The starting design is a 67-residue minibinder that rests its first and fourth helices against helices and loops of its target, a phosphohistidine phosphatase from Xaviernesmea.

Target sequence: MTPDPAPEFRLFLLRHARAAQAKPGLRDVDRTLDPVGEGDATHLALRLSGLGLIPEMVLCSPARRCRQTVMALQGVAGDTMPVQVVDALYSGGAEVYLHAALAQNCGSVLICGHNPVIDELLRALVGEDLPAGLYDQGYPPAGLAVIDFDRPPGAGVTGRLAHWIDPHQ

Starting binder sequence: RSRFLGDSPQARERRERFADYLRNMARKRPEREREIASSLGFRSIEEIIASGDDRALFRAFRAALLP

Predicted structure:
């Protein structure tokens, strides 16, 4: 069987891996991954590498837990994978995420950010074709969706869920 | 099957967040509200929310969000 042709656009949606609990005096933006989250981020990175799923550009929330998650990916994919920290991803809604990804003018983008925004965006982009039961407790930490598009996302355009990776499964 | 968006506490929260997003959009852009609601067979976003029609709510959310 020959491989499927490359999609016109590919979007990776990634929720940061599991973070340590809040502590008095520690800003939320500075919360780090806990040991489970560090392991999950590594497993995710190895899975992406094994599948040859390397984005052309990574957009990352400034939250330390997001930066650590992306660093794990970069550690396996190599330091030539571009990463941009986009401040607006920390508190922005799904439209902010989508606009940032579409502004990159490249064939594939990964966004590492937060719930509920990652969950909302996956549902909106795949629409009614999103498989039931992908997850039961909300979008899991370190969960990654890969969505393929024949045209840039927009009104009347439905993405196809090409891969779903939950490193706890 | 149950409701399109589900019946869990997470699904209830999601419905509320979609509704809040749509109310904010409708307040800021009444012409866009009319376009979206009309396309789904309703007179307003508030009518969609009141109907309890999960598919219409979700479709309205997608239409409002996607460029």
């Amino acid at each position: 069987m020959t491989p499927d042709p490359a999609p016109e656009f590919r979007l990776f949606l990634l929720r940061h891996a599991r973070a340590a609990q809040a502590k008095p005096g520690l800003r939320d933006v500075d919360r780090t991954l806990d040991p489970v989250g560090e392991g999950d981020a590594t497993h995710l990175a190895l899975r992406l590498s094994g599948l040859g799923l390397i984005p052309e550009m990574v957009l990352c929330s400034p939250a330390r837990r997001c930066r650590q998650t992306v660093m794990a990916l970069q550690g396996v994919a190599g330091d030539t994978m571009p990463v941009q920290v986009v401040d607006a991803l920390y508190s922005g809604g799904a439209e902010v995420y989508l606009h940032a990804a579409l502004a990159q003018n490249c064939g594939s983008v990964l966004i590492c950010g937060h719930n509920p925004v990652i969950d909302e965006l996956l549902r909106a982009l795949v629409g009614e074709d999103l498989p039931a039961g992908l997850y039961d407790q909300g979008y899991p930490p370190a969960g990654l969706a890969v969505i393929d598009f024949d045209r840039p996302p927009g009104a009347g355009v439905t993405g196809r869920l090409a891969h779903w990776i939950d490193p706890h499964q | 099957r149950s409701r399109f968006l589900g019946d869990s506490p997470q699904a209830r929260e999601r419905r509320e967040r979609f509704a809040d997003y749509l109310r904010n959009m409708a307040r800021k852009r009444p012409e866009r509200e009319r376009e979206i609601a009309s396309s789904l067979g309703f007179r307003s976003i508030e009518e969609i929310i009141a109907s309890g029609d999960d598919r219409a709510l979700f479709r309205a959310f997608r239409a409002a969000l996607l460029p």

On binder helix 1, Arg14 and Arg17 form salt bridges with target Asp119 and Glu120, respectively. On binder helix 4, Arg55 and Arg59 both pair with target Glu128, while Phe58, Phe61 and Arg62 lie along the target surface around Arg123, Ala124 and Gly127. All structures and binding effects described here are computed predictions, not experimental measurements. Every mutation is made in the binder.

Round 1 introduces leucine in place of both Arg1 and Arg62, and threonine in place of Gln10; the predicted verdict is a large impairment of binding. Arg1 has no stable contact, Gln10 touches target Gln137, and Arg62 hydrogen-bonds to the backbone of target Ala124. Leucine cannot make that bond, a plausible cost, although the variant has no reliable pose to inspect.

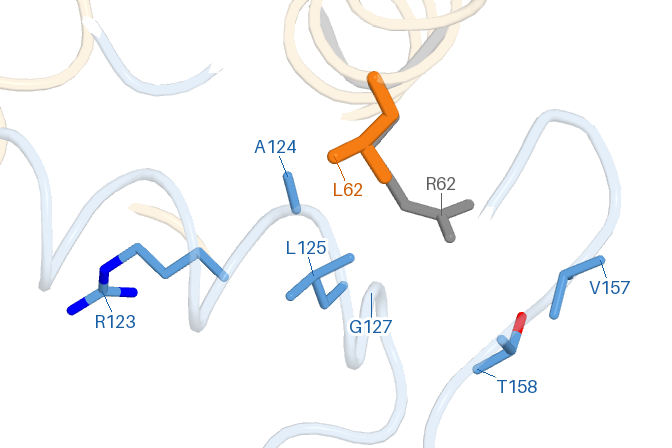
Leucine (new, orange) in place of Arg62 (old, gray), overlaid on the earlier pose, with target Ala124, Gly127 and Thr158 (blue). In every panel, a dashed line is a polar contact in that particular model; the text counts only contacts that most of the models share.

In round 2, tyrosine in place of Leu65 and valine in place of Leu66 probably bring a large loss in predicted affinity. Leu65 lies against target Ala94 and Glu95, and Leu66 against target Gly154. The new contacts are uncertain, but a bulky ring and a shorter branched side chain may fit these spots poorly.

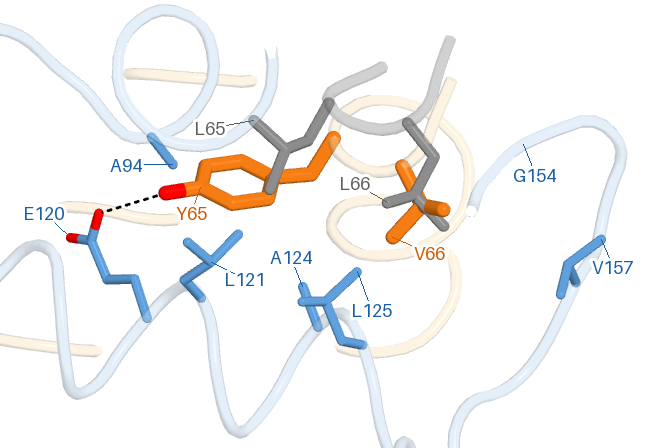
Tyrosine in place of Leu65 and valine in place of Leu66, with target Ala94, Ala124 and Gly154.

With tyrosine in place of Phe58 and lysine in place of Arg62, the round 3 binder is expected to bind far less avidly. Phe58 covers target Arg123, Gly127 and Glu128. Both mutations are conservative, yet no dependable pose emerges. The added hydroxyl may be hard to accommodate, or lysine may miss arginine's hydrogen bond to the target backbone.

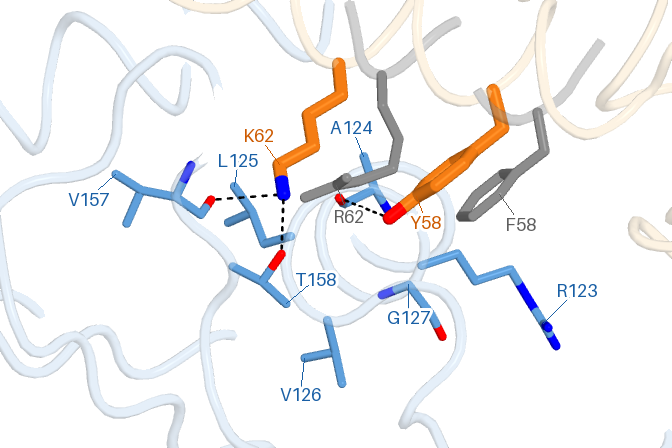
Lysine in place of Arg62 and tyrosine in place of Phe58, with target Arg123, Ala124 and Gly127.

With leucine in place of Gln10 and lysine in place of both Arg14 and Arg17 in round 4, modelled binding weakens sharply. The binder's position becomes uncertain even though its charge is preserved. The salt bridges to target Asp119 and Glu120 may need arginine's reach and forked tip, though the leucine could also contribute.

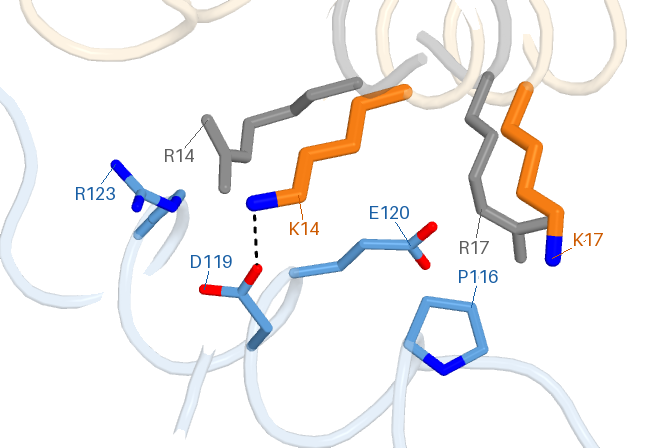
Lysine in place of Arg14 and Arg17, with target Pro116, Asp119, Glu120 and Arg123.

Round 5 puts glutamine in place of both Arg17 and Phe58, and asparagine in place of Phe61; the computed result is severe impairment. The variant cannot be placed reliably. It lacks a charged partner for target Glu120 and both rings flanking target Arg123 and Ala124, whose packing small polar amides probably cannot reproduce.

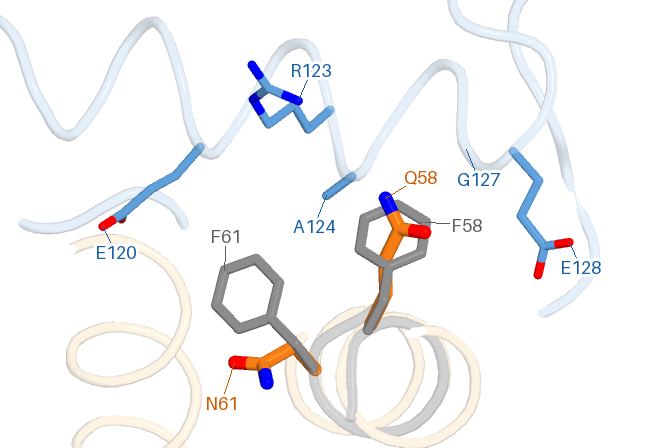
Glutamine in place of Phe58 and asparagine in place of Phe61, overlaid on the earlier pose, with target Glu120, Arg123 and Ala124.

For round 6, lysine in place of Gln10 and tyrosine in place of Arg59 point to a steep loss in predicted affinity. Tyrosine cannot keep the salt bridge to target Glu128, and lysine adds charge at the position touching target Gln137. Either could matter, and no clear pose distinguishes them.

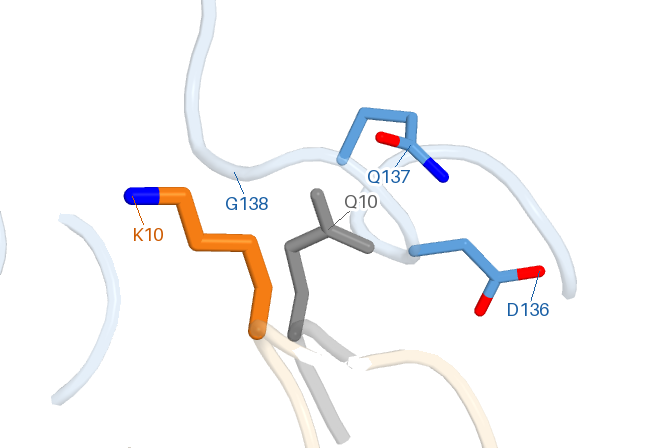
Lysine in place of Gln10, with target Asp136, Gln137 and Gly138.

With asparagine in place of Arg14, tyrosine in place of Phe58 and glutamate in place of Leu66, the round 7 binder is predicted to hold the target much less tightly. Its contacts are unresolved. Likely costs include losing the salt bridge to target Asp119 and putting a charge where leucine meets target Gly154.

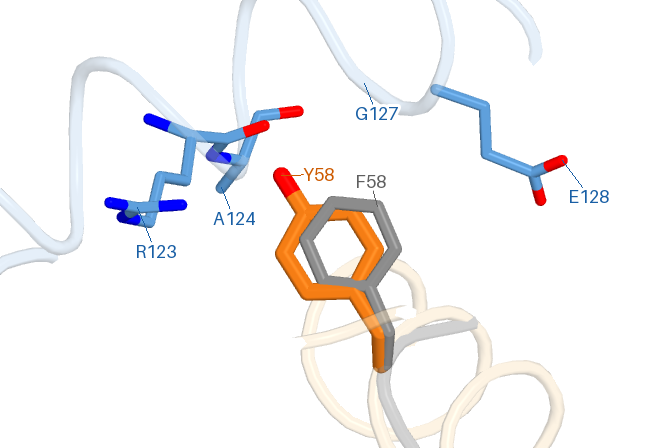
Tyrosine in place of Phe58, overlaid on the earlier pose, with target Arg123, Gly127 and Glu128.

With alanine in place of Arg55 and glutamate in place of Arg62 in round 8, computed binding weakens greatly. The side chains that bond to target Glu128 and the target Ala124 backbone are gone, and no settled pose remains. The shift toward negative charge probably suits this acidic site poorly. The starting design is still the best design so far.

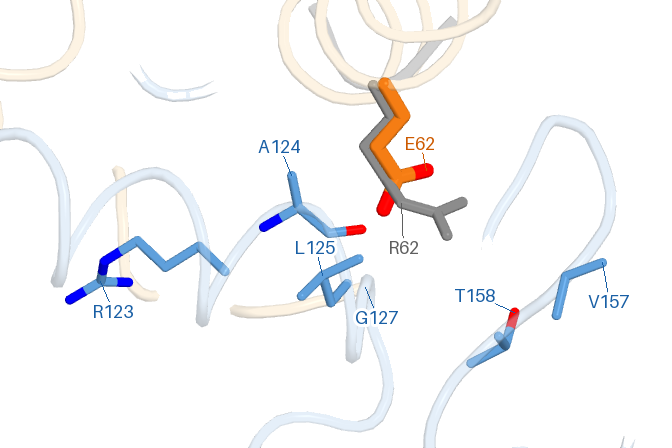
Glutamate in place of Arg62, overlaid on the earlier pose, with target Ala124, Gly127 and Thr158.

Round 9 introduces valine in place of Gln10 and leucine in place of Phe58, and the predicted verdict is improved binding. Val10 keeps the contact with target Gln137. Leu58 still meets target Arg123 and Gly127 but not Glu128, against which binder Arg55 now lies. Binder Arg62 loses contact with target Gly127, and binder Pro67 loses its backbone hydrogen bond to target Ala155. These contacts do not readily explain the gain. Both mutations are carried forward.

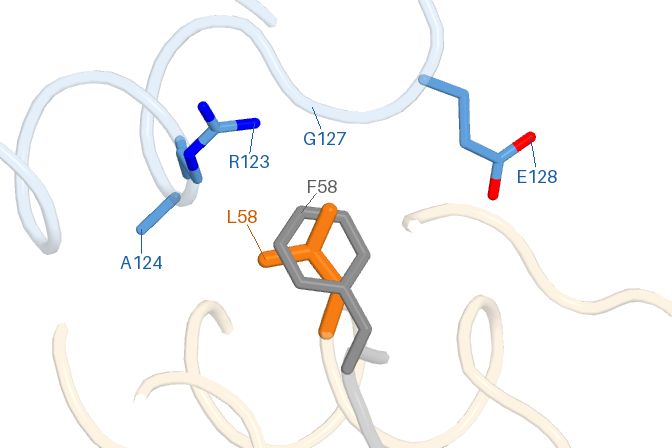
Leucine in place of Phe58, with target Arg123, Ala124, Gly127 and Glu128.

In round 10, tryptophan in place of Phe61 and aspartate in place of Pro67 probably mean much lower modelled affinity than in the best design so far. Trp61 retains target Ala124 but trades target Glu120 for Ala94, suggesting that the larger ring sits differently. Pro67 only grazes target Ala155, and Asp67 has no lasting contact. Binder Arg62 gains a hydrogen bond to target Thr158, apparently too little to compensate.

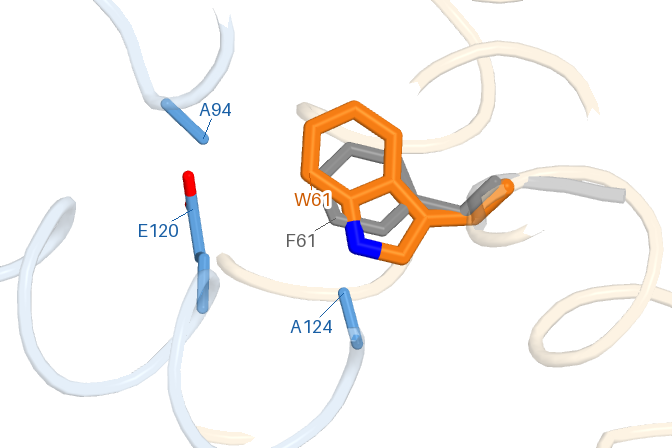
Tryptophan in place of Phe61, with target Ala94, Glu120 and Ala124.

With glutamine in place of Val10 and tryptophan in place of Phe61, the round 11 binder is expected to bind far less avidly. It has no trustworthy pose. Tryptophan again accompanies Leu58, a pairing that may fit poorly around target Ala124, although the return of glutamine beside target Gln137 could also count.

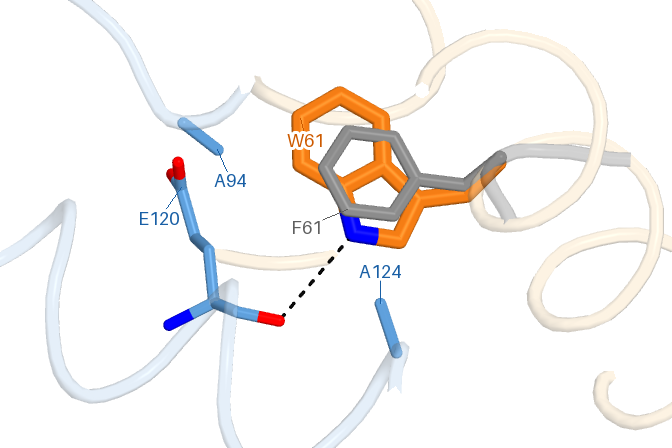
Tryptophan in place of Phe61, shown with target Ala94, Glu120 and Ala124.

With isoleucine in place of Arg14, leucine in place of Tyr21 and methionine in place of Leu58 in round 12, predicted binding falls steeply. The new contacts are undetermined, but nonpolar side chains can supply neither Arg14's salt bridge to target Asp119 nor Tyr21's hydrogen bond to target Glu95. Any effect of methionine cannot be separated from these losses.

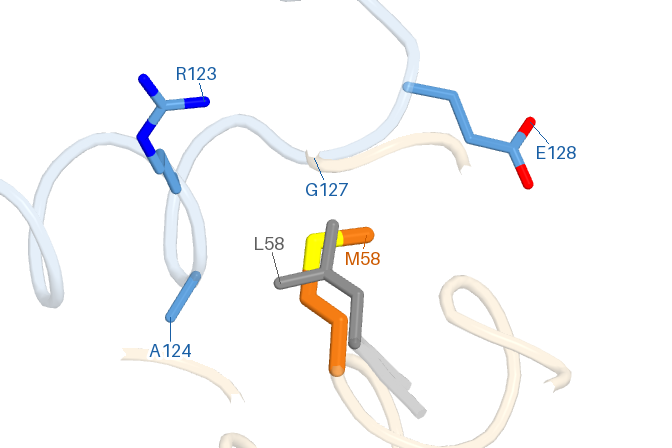
Methionine in place of Leu58, with target Arg123, Gly127 and Glu128.

Round 13 puts leucine in place of Arg14, glutamate in place of Arg55 and serine in place of Leu66; the computed verdict is heavily impaired binding. No firm pose is found. Arginines that pair with target Asp119 and Glu128 are removed, the new glutamate may repel the latter, and serine offers target Gly154 little packing surface.

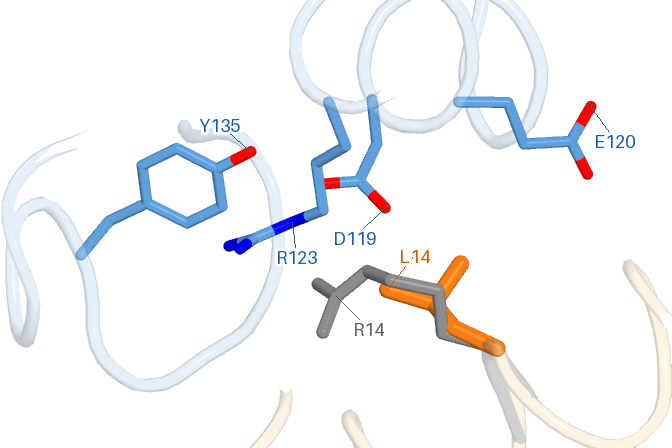
Leucine in place of Arg14, overlaid on the earlier pose, with target Asp119, Glu120 and Arg123.

For round 14, phenylalanine in place of Leu58, tryptophan in place of Phe61 and aspartate in place of Pro67 point to a large gain in predicted affinity. Phe58 reaches target Glu128 again, in addition to Arg123 and Gly127, while binder Arg55 gives up its packing there but keeps its salt bridge. Trp61 lies on target Glu120 and Ala124, as phenylalanine did. Binder Arg62 regains target Gly127 and hydrogen-bonds to target Thr158. Asp67 has no stable contact, but its neighbour Leu66 forms a backbone hydrogen bond with target Ala155.

This variant differs from that of round 10 only at position 58, so phenylalanine is strongly favored over leucine when Trp61 and Asp67 are present. One inference is that the two rings, about a helical turn apart, seat helix 4 together. The separate contributions of Trp61 and Asp67 are unknown. All three mutations are carried forward, along with Val10.

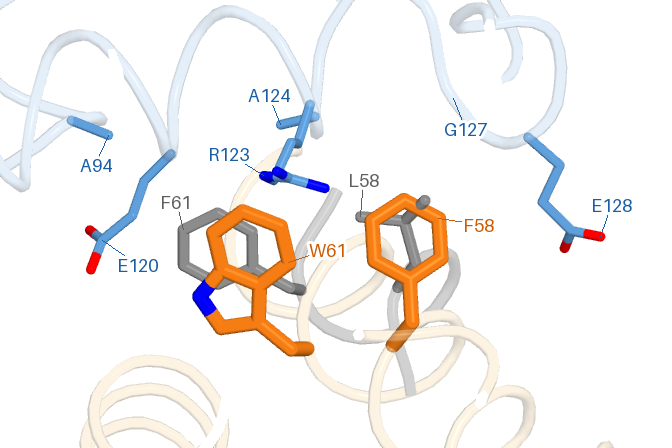
Phenylalanine in place of Leu58 and tryptophan in place of Phe61, with target Glu120, Arg123, Ala124 and Glu128.

With histidine in place of Phe18, tyrosine in place of Arg55 and isoleucine in place of Leu65, the round 15 binder is predicted to bind far less avidly than the best design so far. Its placement is unclear. It loses a charged partner for target Glu128, and may disturb the packing of Phe18 on target Glu120 and of Leu65 on target Ala94 and Glu95.

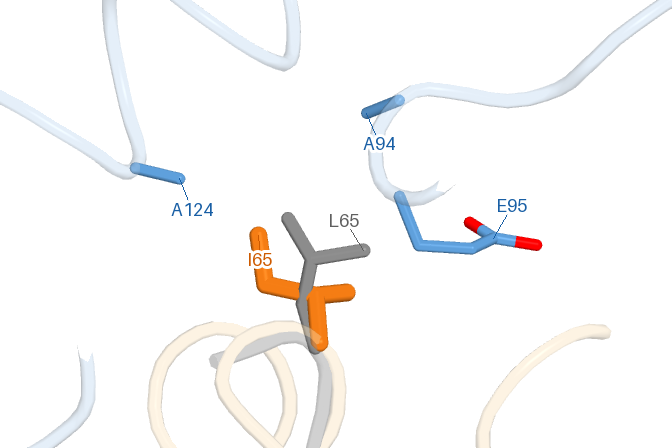
Isoleucine in place of Leu65, overlaid on the earlier pose, with target Ala94, Glu95 and Ala124.

With tyrosine in place of Arg17 and glutamate in place of Leu66 in round 16, modelled binding weakens drastically. Arg17 rests on target Pro116 and pairs with target Glu120, while Leu66 holds the target loop at Gly154 and Ala155. Disturbing both regions may explain why no convincing pose survives.

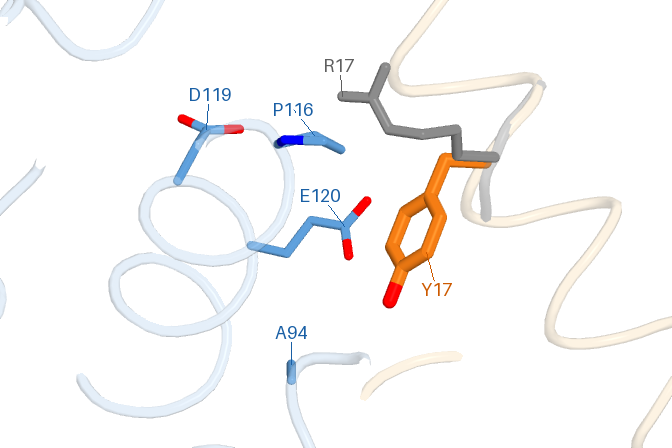
Tyrosine in place of Arg17, overlaid on the earlier pose, with target Pro116, Asp119 and Glu120.

Round 17 introduces glutamate in place of Arg14, tyrosine in place of Arg17 and leucine in place of Tyr21; the prediction is severe impairment. Tyr21 only brushes target Glu95 in the best design so far, so the arginines seem the costlier loss. The pose is unresolved, but neither salt bridge can persist, and glutamate may repel target Asp119.

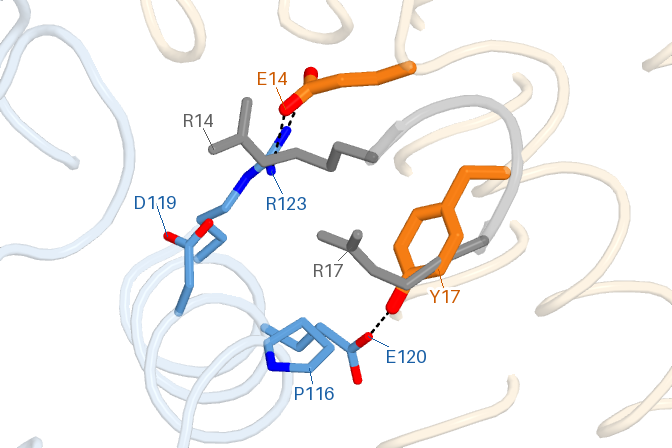
Tyrosine in place of Arg17 and glutamate in place of Arg14, with target Asp119, Glu120 and Arg123.

In round 18, glutamine in place of Val10 and leucine in place of Phe58 probably cause a large loss in computed affinity. The ring spanning target Arg123, Gly127 and Glu128 is absent, as in round 10. That variant differs only in having Val10 and retains a defined pose, whereas this one does not, hinting that valine helps beside target Gln137.

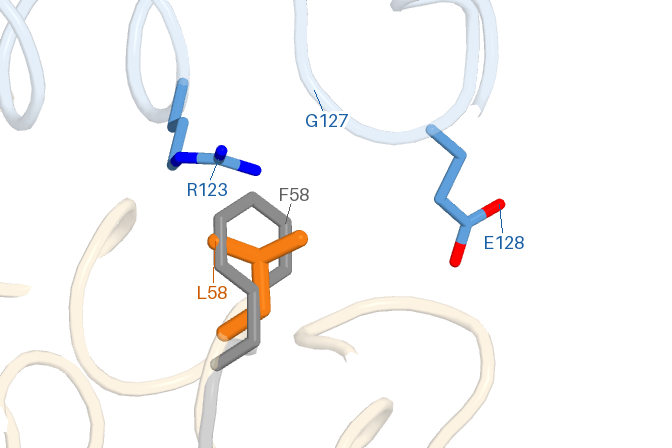
Leucine in place of Phe58, with target Arg123, Gly127 and Glu128.

With leucine in place of Val10, glutamine in place of Arg14 and phenylalanine in place of Arg62, the round 19 binder is expected to bind much more weakly. It cannot be positioned with confidence. Glutamine forfeits the salt bridge to target Asp119, and phenylalanine cannot reproduce Arg62's hydrogen bonds to target Thr158 and the backbones of target Ala124 and Val157. Both losses plausibly contribute.

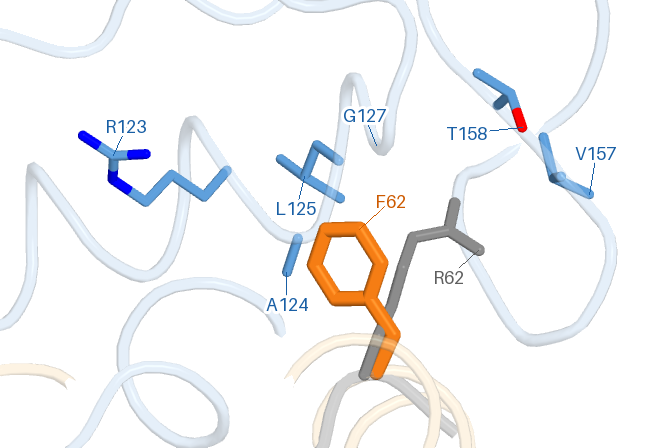
Phenylalanine in place of Arg62, overlaid on the earlier pose, with target Ala124, Val157 and Thr158.

The best design overall comes from round 14, with valine in place of Gln10, tryptophan in place of Phe61 and aspartate in place of Pro67. Its interface is modelled with confidence, and its predicted binding is far better than that of the starting design.

Final binder sequence: RSRFLGDSPVARERRERFADYLRNMARKRPEREREIASSLGFRSIEEIIASGDDRALFRAWRAALLD

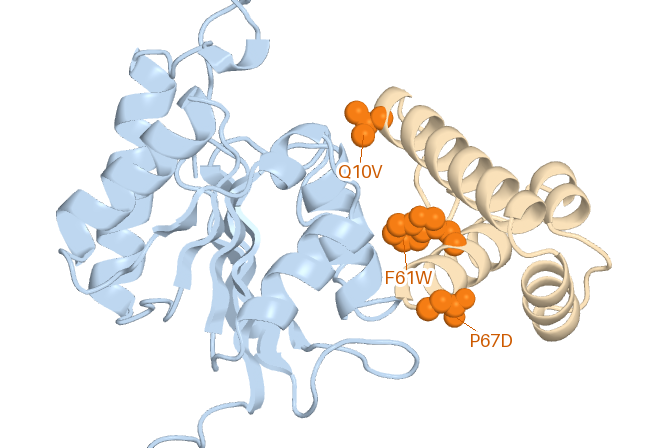
The final complex, with the target pale blue, the binder pale orange and side chains that differ from the start as orange spheres.

For this target, the predictions favor an aromatic centre bordered by arginines. Binder Phe58 and Trp61 together cover target Glu120, Arg123, Ala124, Gly127 and Glu128. Binder Arg14 and Arg17 pair with target Asp119 and Glu120, binder Arg55 and Arg59 share target Glu128, and binder Arg62 hydrogen-bonds to both a target helix and a loop. Nonpolar side chains complete the binder's surface: Phe4, Val10, Phe18, Leu65 and Leu66.

The predictions disfavor variants that replace the interface arginines, even with lysine, put acidic residues at those positions, alter the two leucines, or combine Leu58 with Trp61. Because every round changes several residues, most of these preferences apply to combinations. The clearest single preference is for phenylalanine at binder position 58 alongside Trp61 and Asp67, which suggests that neighbouring side chains are best chosen together.